A phenylalanine in a loop, with an acidic helix to one side and a hydrophobic patch nearby, marked the site on this target, a Suppressor of fused-like domain-containing protein from Alphaproteobacteria.

Target sequence: MAVSEENKSLARYLKDVTQGSPTVTKYWDDAHVSDIDIMIIKDAPAKGVSTYASLALSDVRTGLTSGGKALGVEIVLALATDCAEGANMIATCGFSIKKGEVVPTPGAIIPRVLELYGDGRDMKHAMLISPFLWELETQTFPAKTVAWLQVLPISDPERDYALANGPEALEDLFEEHQIDVFDIDRPSVL

The starting design was a minibinder of 65 residues: MRRSSSDFDDDDSAFRRALARRLYYQRREERLLEMMRVFADAFGPPFVLARLFRLLFGDDAFRRR

Predicted structure:
Amino acid sequence: MAVSEENKSLARYLKDVTQGSPTVTKYWDDAHVSDIDIMIIKDAPAKGVSTYASLALSDVRTGLTSGGKALGVEIVLALATDCAEGANMIATCGFSIKKGEVVPTPGAIIPRVLELYGDGRDMKHAMLISPFLWELETQTFPAKTVAWLQVLPISDPERDYALANGPEALEDLFEEHQIDVFDIDRPSVL
Amino acid sequence: MRRSSSDFDDDDSAFRRALARRLYYQRREERLLEMMRVFADAFGPPFVLARLFRLLFGDDAFRRR
């Protein structure tokens, strides 16, 4: 399977923006029906915080459009850990999008992406938000427009709050409490 | 890796909260407006307008009706 010119361009863009030394690893779903490539950039945006980004997820046709053109989405995640949890979390989000279980829009919630082994952990789900790690600008190609969304770990009560009040209300709480958005082990704000 | 406790506000946690302030919280509204513009077709004009109203006037603005 050849990598398209668009997806090569996206990979170069992300590498240039992050100025890191990325690695790429393939992840398979449990059924081995599909796979996703994840770019891992250690110690970016800062020392002790690693970034995980999807590759070619923007080829998935979800029905989204922008300005009359197909809108593809790539996702990013930043965590203060080097463990496999970050890569597994973003890959799980990617599989939910590929399978059509979630439409990747701002405020979308992807349930139970974190876990089997974090039973003492509050963070369990993901909410998609506008990216903040770098100025990740929407990329335009003949066949698609590509936007970036950031994966933000959230707890059960935080999910319920966002569903009841809207995702911006939950982000207001995060800002009010100045939570460590990079800490997968942070306590729930609610 | 040094041993840390999630119950402590240690130097690493303080550093990461400062990083979140610089990267996430700063310019959040600006990023939200751009995101709404890019994804406008998904939500339609009434949804986009409601979000703009909330950003411009806050939740308390509804009492001004």

All structures and binding changes came from a computational assessment of predicted interfaces, and none was measured. Each design introduced mutations into the running best binder, and the residues they touched belonged to the target.

The first design combined L23I, R27M, F39L and D41E. Leu23 had touched target Pro45, Arg27 had paired with Glu135, Phe39 had covered a patch including Leu71, Val73, Pro106 and Leu149, and Asp41 had hydrogen-bonded to Thr65. Predicted binding worsened greatly, and no reliable complex emerged. A lost salt bridge and poorer filling of the patch were plausible causes.

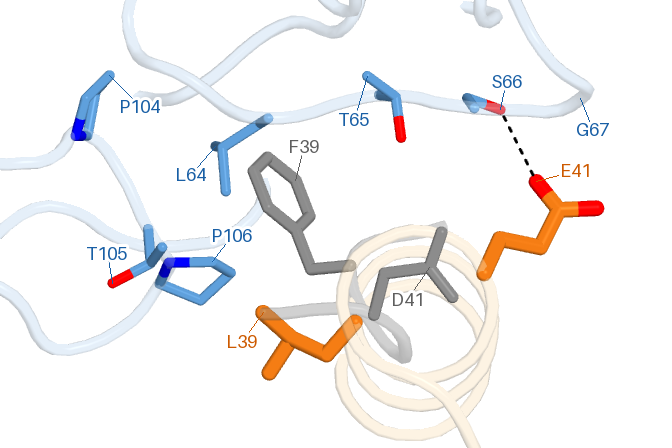
F39L and D41E are shown near target Thr65 and Pro106, with old side chains gray, new ones orange and target residues blue. Throughout, dashed lines are the polar contacts of just the one model drawn; the discussion ignores those that don't recur across predictions.

Next came L19A, A20G, L23D and Y25T. Leu19 had rested on target Ala46 and Phe182, Ala20 had grazed Val181, Leu23 had met Pro45, and Tyr25 had lain against Phe174 and Glu175. These mutations were a severe setback for predicted binding. The binder could not be placed with confidence, perhaps because smaller side chains removed packing and glycine destabilized the helix.

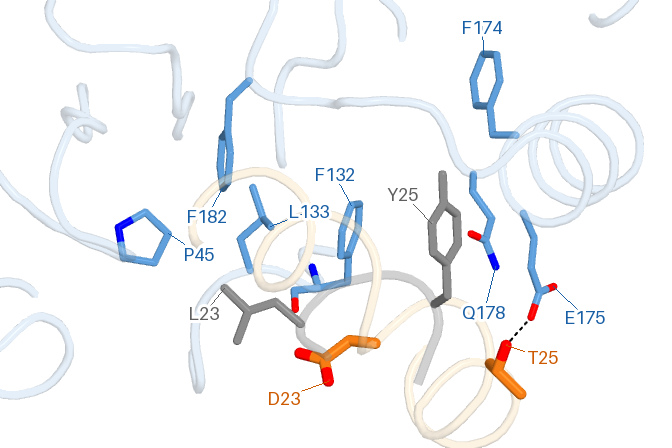
Y25T and L23D are shown with target Pro45, Phe174 and Glu175.

S13T, R27M, M35F and R54M altered Ser13, which brushed target Asp180, Met35, which lay on Pro106 and Ser130, and the arginines paired with Glu135 and Asp172. Against the running best, the modelled hold was looser. Neither new methionine found a steady partner, and Phe35 kept only Pro106, suggesting that nothing made up for the lost charge pairs.

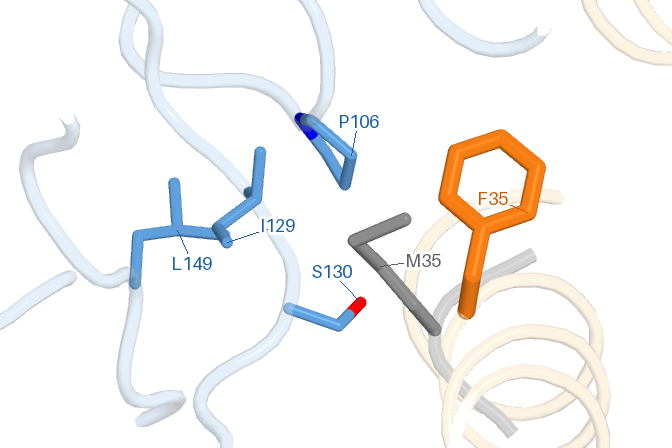
M35F is shown beside target Pro106 and Ser130.

Another design carried S13A, L19I, R31K and F43M. Ser13 and Leu19 had sat by target Asp180 and Phe182, Arg31 had bonded to the Pro131 backbone, and Phe43 had covered Thr105 and Pro106. With these applied, predicted binding was reduced. Lys31 switched to the Leu136 backbone, Met43 kept only Thr105, and binder Asp41 released Thr65. The contacts singled out no cause.

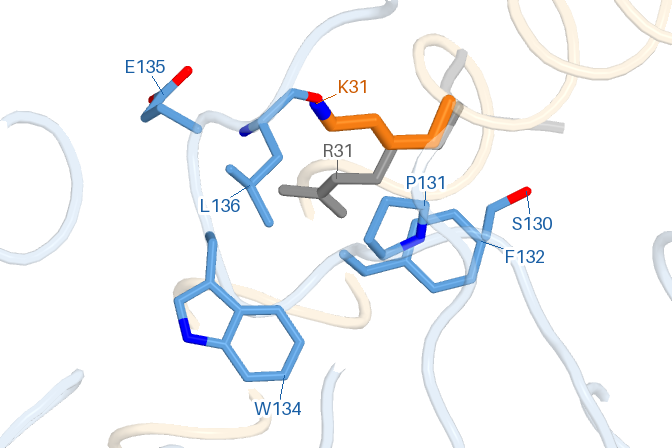
R31K is shown with target Pro131, Phe132 and Leu136.

L19F, A20L, Y24Q and A42Q followed. Tyr24 had packed against target Ile129, Phe132 and Val181 and bonded to Glu171; Leu19 and Ala20 had adjoined Phe182, and Ala42 had grazed Leu64. Computed binding worsened sharply, leaving no dependable pose. Losing the aromatic ring while enlarging nearby side chains may have spoiled the fit.

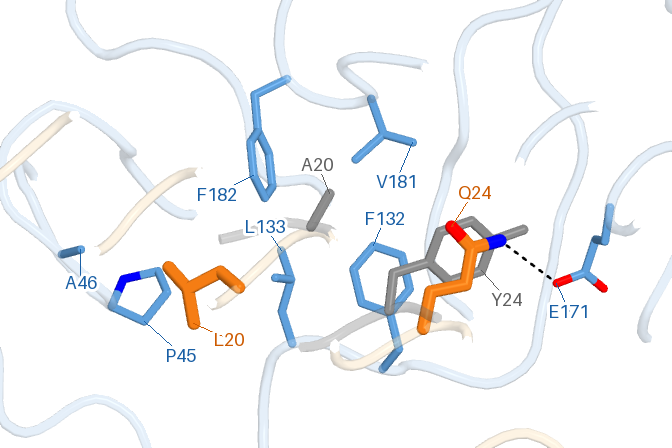
Y24Q and A20L are shown near target Phe132, Glu171 and Val181.

R31Q and L32H replaced the arginine touching target Pro131 and Phe132 and a leucine just reaching Glu168. The pair was a roughly neutral change for predicted binding. Gln31 kept Phe132 and made a backbone hydrogen bond with Ser130, while His32 bonded to Glu171, possibly an even exchange.

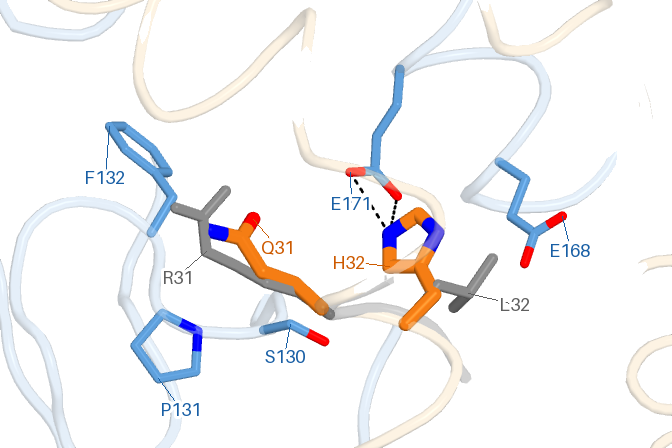
R31Q and L32H are shown with target Ser130, Phe132 and Glu171.

Y24K and R51K changed the tyrosine lying among target Ile129, Phe132 and Val181 and an arginine paired with Glu168. The predicted hold was looser than that of the running best, still the starting design. Lys24 paired with Glu171 but lost Ile129 and Val181, and Lys51 had no steady partner. The new salt bridge apparently could not repay those losses.

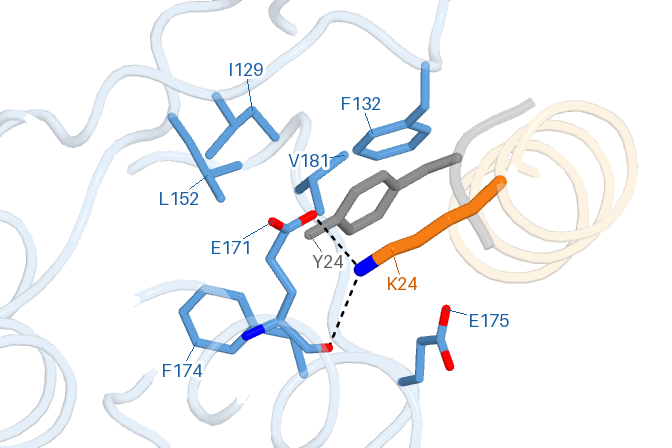
Y24K is shown among target Ile129, Phe132, Glu171 and Val181.

D10S and E34R replaced acidic residues that had no steady contact with the target. With both applied, predicted binding was enhanced, and this design became the running best. Neither new residue made a steady contact, although binder Arg21 gained packing against Gln178. The contacts explained little; a less negative binder may simply have suited the acidic site.

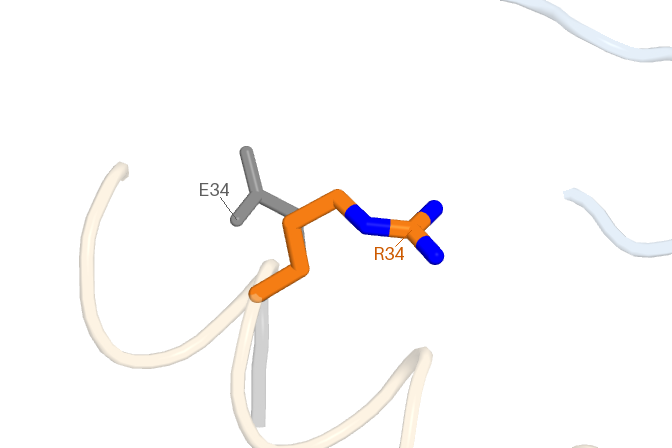
E34R is shown with no target residue close enough to draw.

R28Y, M35F, F43I and R51I were tried on that background. Arg28 had formed salt bridges with target Glu171, Asp172 and Glu175, Arg51 had paired with Glu168, and Met35 and Phe43 had touched Pro106. Modelled binding worsened. Tyr28 bonded to Glu171 and Phe35 kept Pro106, but both isoleucines largely disengaged. Removing positive charge opposite the acidic helix probably contributed.

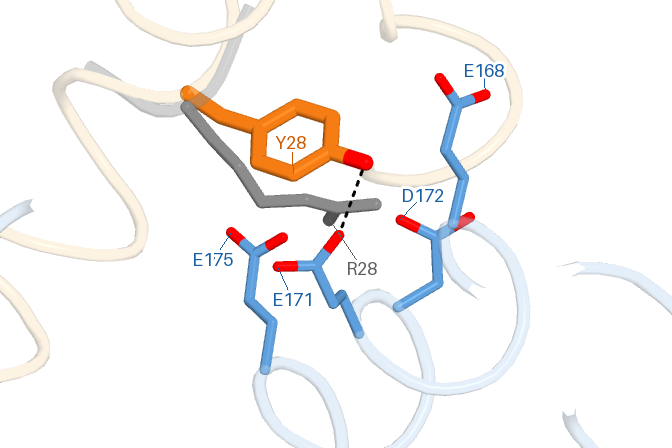
R28Y is shown facing target Glu171, Asp172 and Glu175.

The next design combined Y25R, V38A, F43M and D59P. Tyr25 had contacted target Phe174 and Glu175, Val38 had met Ser66 and Leu71, Phe43 had touched Pro106, and Asp59 had lacked a steady partner. The set was an improvement for predicted binding and was carried forward. Arg25 formed a salt bridge with Glu175, Ala38 kept its backbone bond to Ser66, Met43 met Thr105, and Pro59 grazed Asp172. Better charge matching was a likely reason, though no mutation was tested alone.

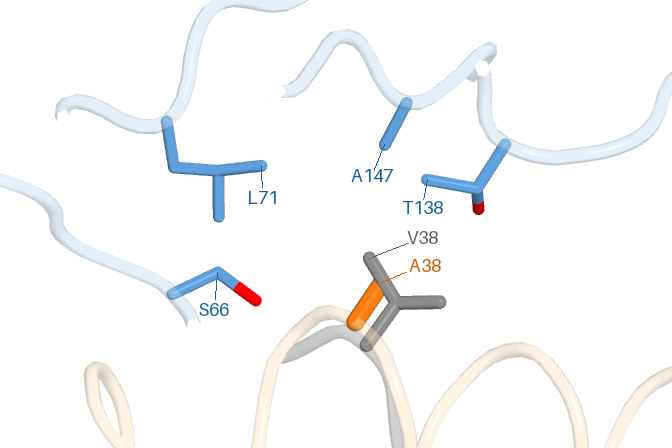
V38A is shown near target Ser66 and Leu71.

F8V and F47Y changed a loop residue without steady contacts and a ring resting on target Pro106. The computed hold was neither firmer nor looser, so neither was kept. Tyr47 still lay on Pro106, suggesting that either ring served.

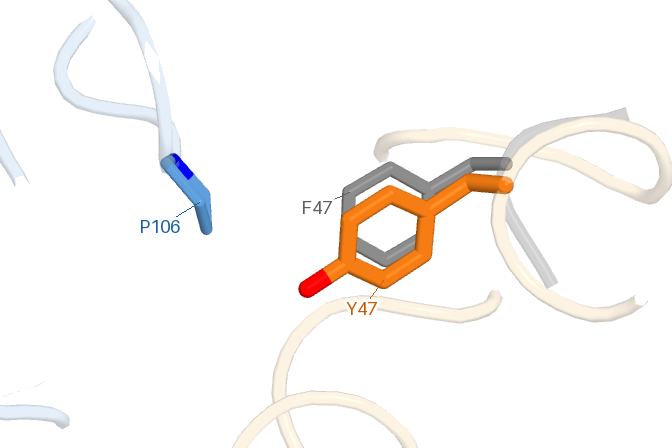
F47Y is shown against target Pro106.

Y24W, E30A, L49R and F62D came next. Tyr24 had touched target Phe132 and the acidic helix, Glu30 had sat near the like-charged Glu137, and Leu49 and Phe62 had made no steady contacts. Predicted binding was enhanced, giving a new running best. Trp24 spanned Phe132, Phe174, Glu175, Ile179 and Val181 and hydrogen-bonded to Glu171, while the other new residues had no steady partners. The larger indole probably filled this hollow better, and removing Glu30 may have relieved repulsion.

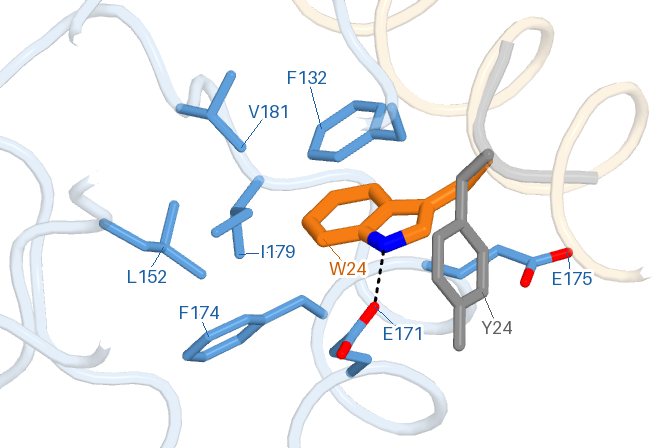
Y24W is shown among target Phe132, Glu171, Phe174 and Ile179.

W24F, R25F, R37P and A38I replaced that tryptophan, the arginine paired with target Glu175, and two residues beside Ser66. Predicted binding worsened greatly. Phe24 lacked the bond to Glu171 and no longer reached Ile179, Phe25 packed without a salt bridge, and Ile38 reached Leu71 and Thr138. Lost polar bonds and a proline within the helix plausibly outweighed the added packing.

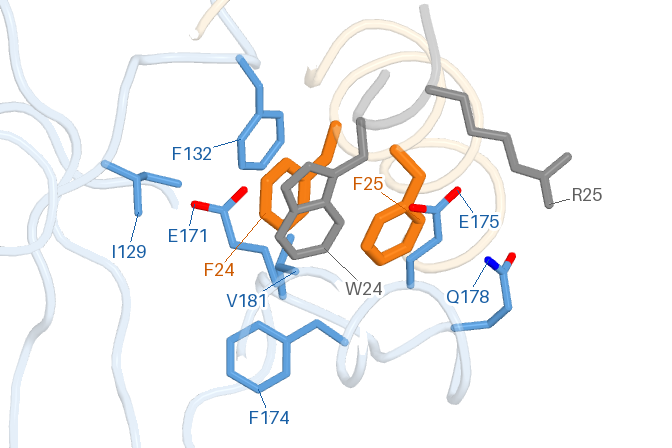
W24F and R25F are shown with target Phe132, Glu171 and Glu175.

R22E and D41P altered an arginine without steady contacts and an aspartate by then bonded to the backbone of target Gly67. They were a major setback for modelled binding. Neither new residue engaged the target, and binder Trp24 lost its bond to Glu171. Proline may have distorted the helix, and the added glutamate may have opposed the acidic surface.

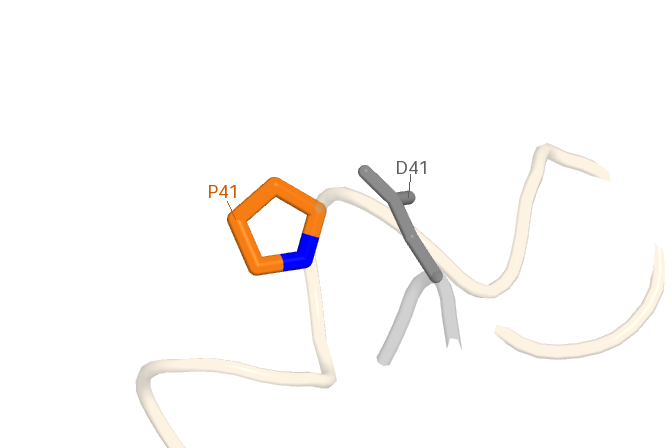
D41P is shown with the old binder laid onto the new pose and no target residue close enough to draw.

S4P and S5D changed loop serines that had no steady target contact. The expected hold was about that of the running best, which stayed unchanged. The replacements were equally unengaged, presumably lying outside the interface.

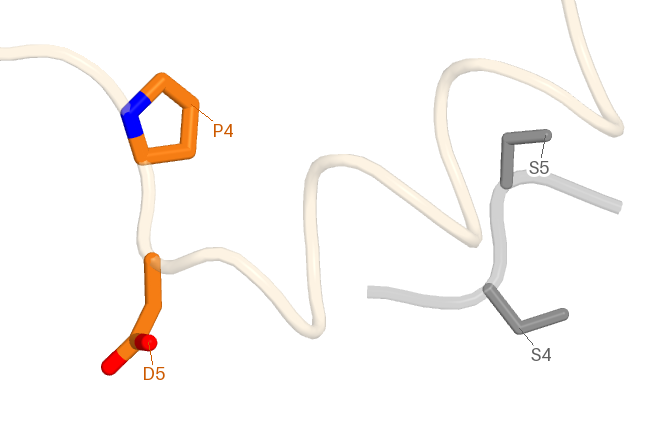
S4P and S5D are shown with the old binder laid onto the new pose and no target residue within drawing range.

A20V, R27L, R28K and R34V were introduced together. Ala20 had touched target Phe132 and Val181, and the arginines had paired with Glu135, Glu175 and Glu137, respectively, with Arg27 and Arg34 also bonding to the loop backbone. Predicted binding was greatly reduced. Val20 and Leu27 packed against Phe132, but Lys28 and Val34 scarcely reached the target. Hydrophobic contact apparently could not replace the arginines' polar network.

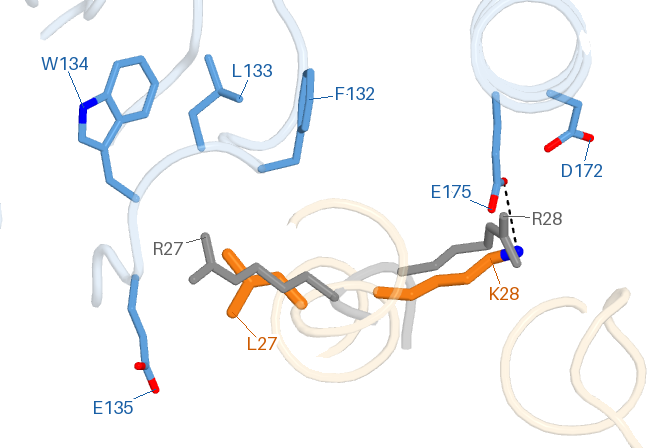
R27L and R28K are shown near target Phe132, Glu135 and Glu175.

The best design overall carried D10S, Y24W, Y25R, E30A, E34R, V38A, F43M, L49R, D59P and F62D, and was predicted to bind far better than the start.

Its sequence: MRRSSSDFDSDDSAFRRALARRLWRQRREARLLRMMRAFADAMGPPFVRARLFRLLFGPDADRRR

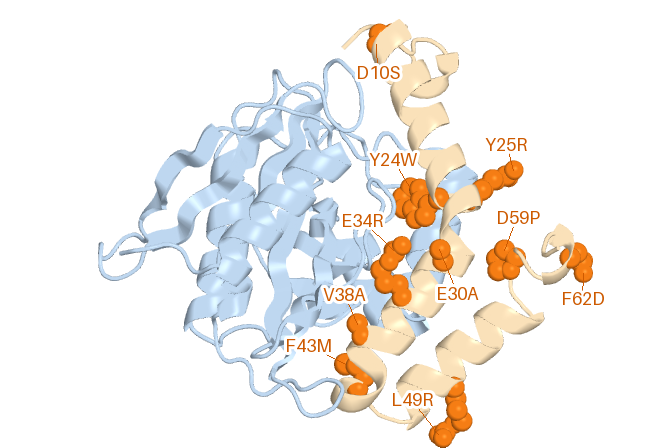
The whole final complex is shown with the target pale blue, the binder pale orange and side chains that differ from the start as orange spheres.

The predictions favored a long binder helix with aromatic anchors: tryptophan at position 24, packing between target Phe132 and Phe174 while bonding to Glu171, and phenylalanine at 39, on the patch around target Leu71 and Pro106. Around them, they favored arginines facing the target's acidic residues, at binder positions 16, 25, 27, 28 and 34, and at 51 and 54 on the second helix. Position 31 tolerated glutamine, 47 accepted tyrosine, and alanine sufficed at 38, where the bond came from the backbone. Because mutations came in groups, these individual roles remained inferences. The predictions disfavored designs that shrank the anchors, traded salt-bridging arginines for uncharged residues, or put proline, glycine or new acidic residues into the long helix.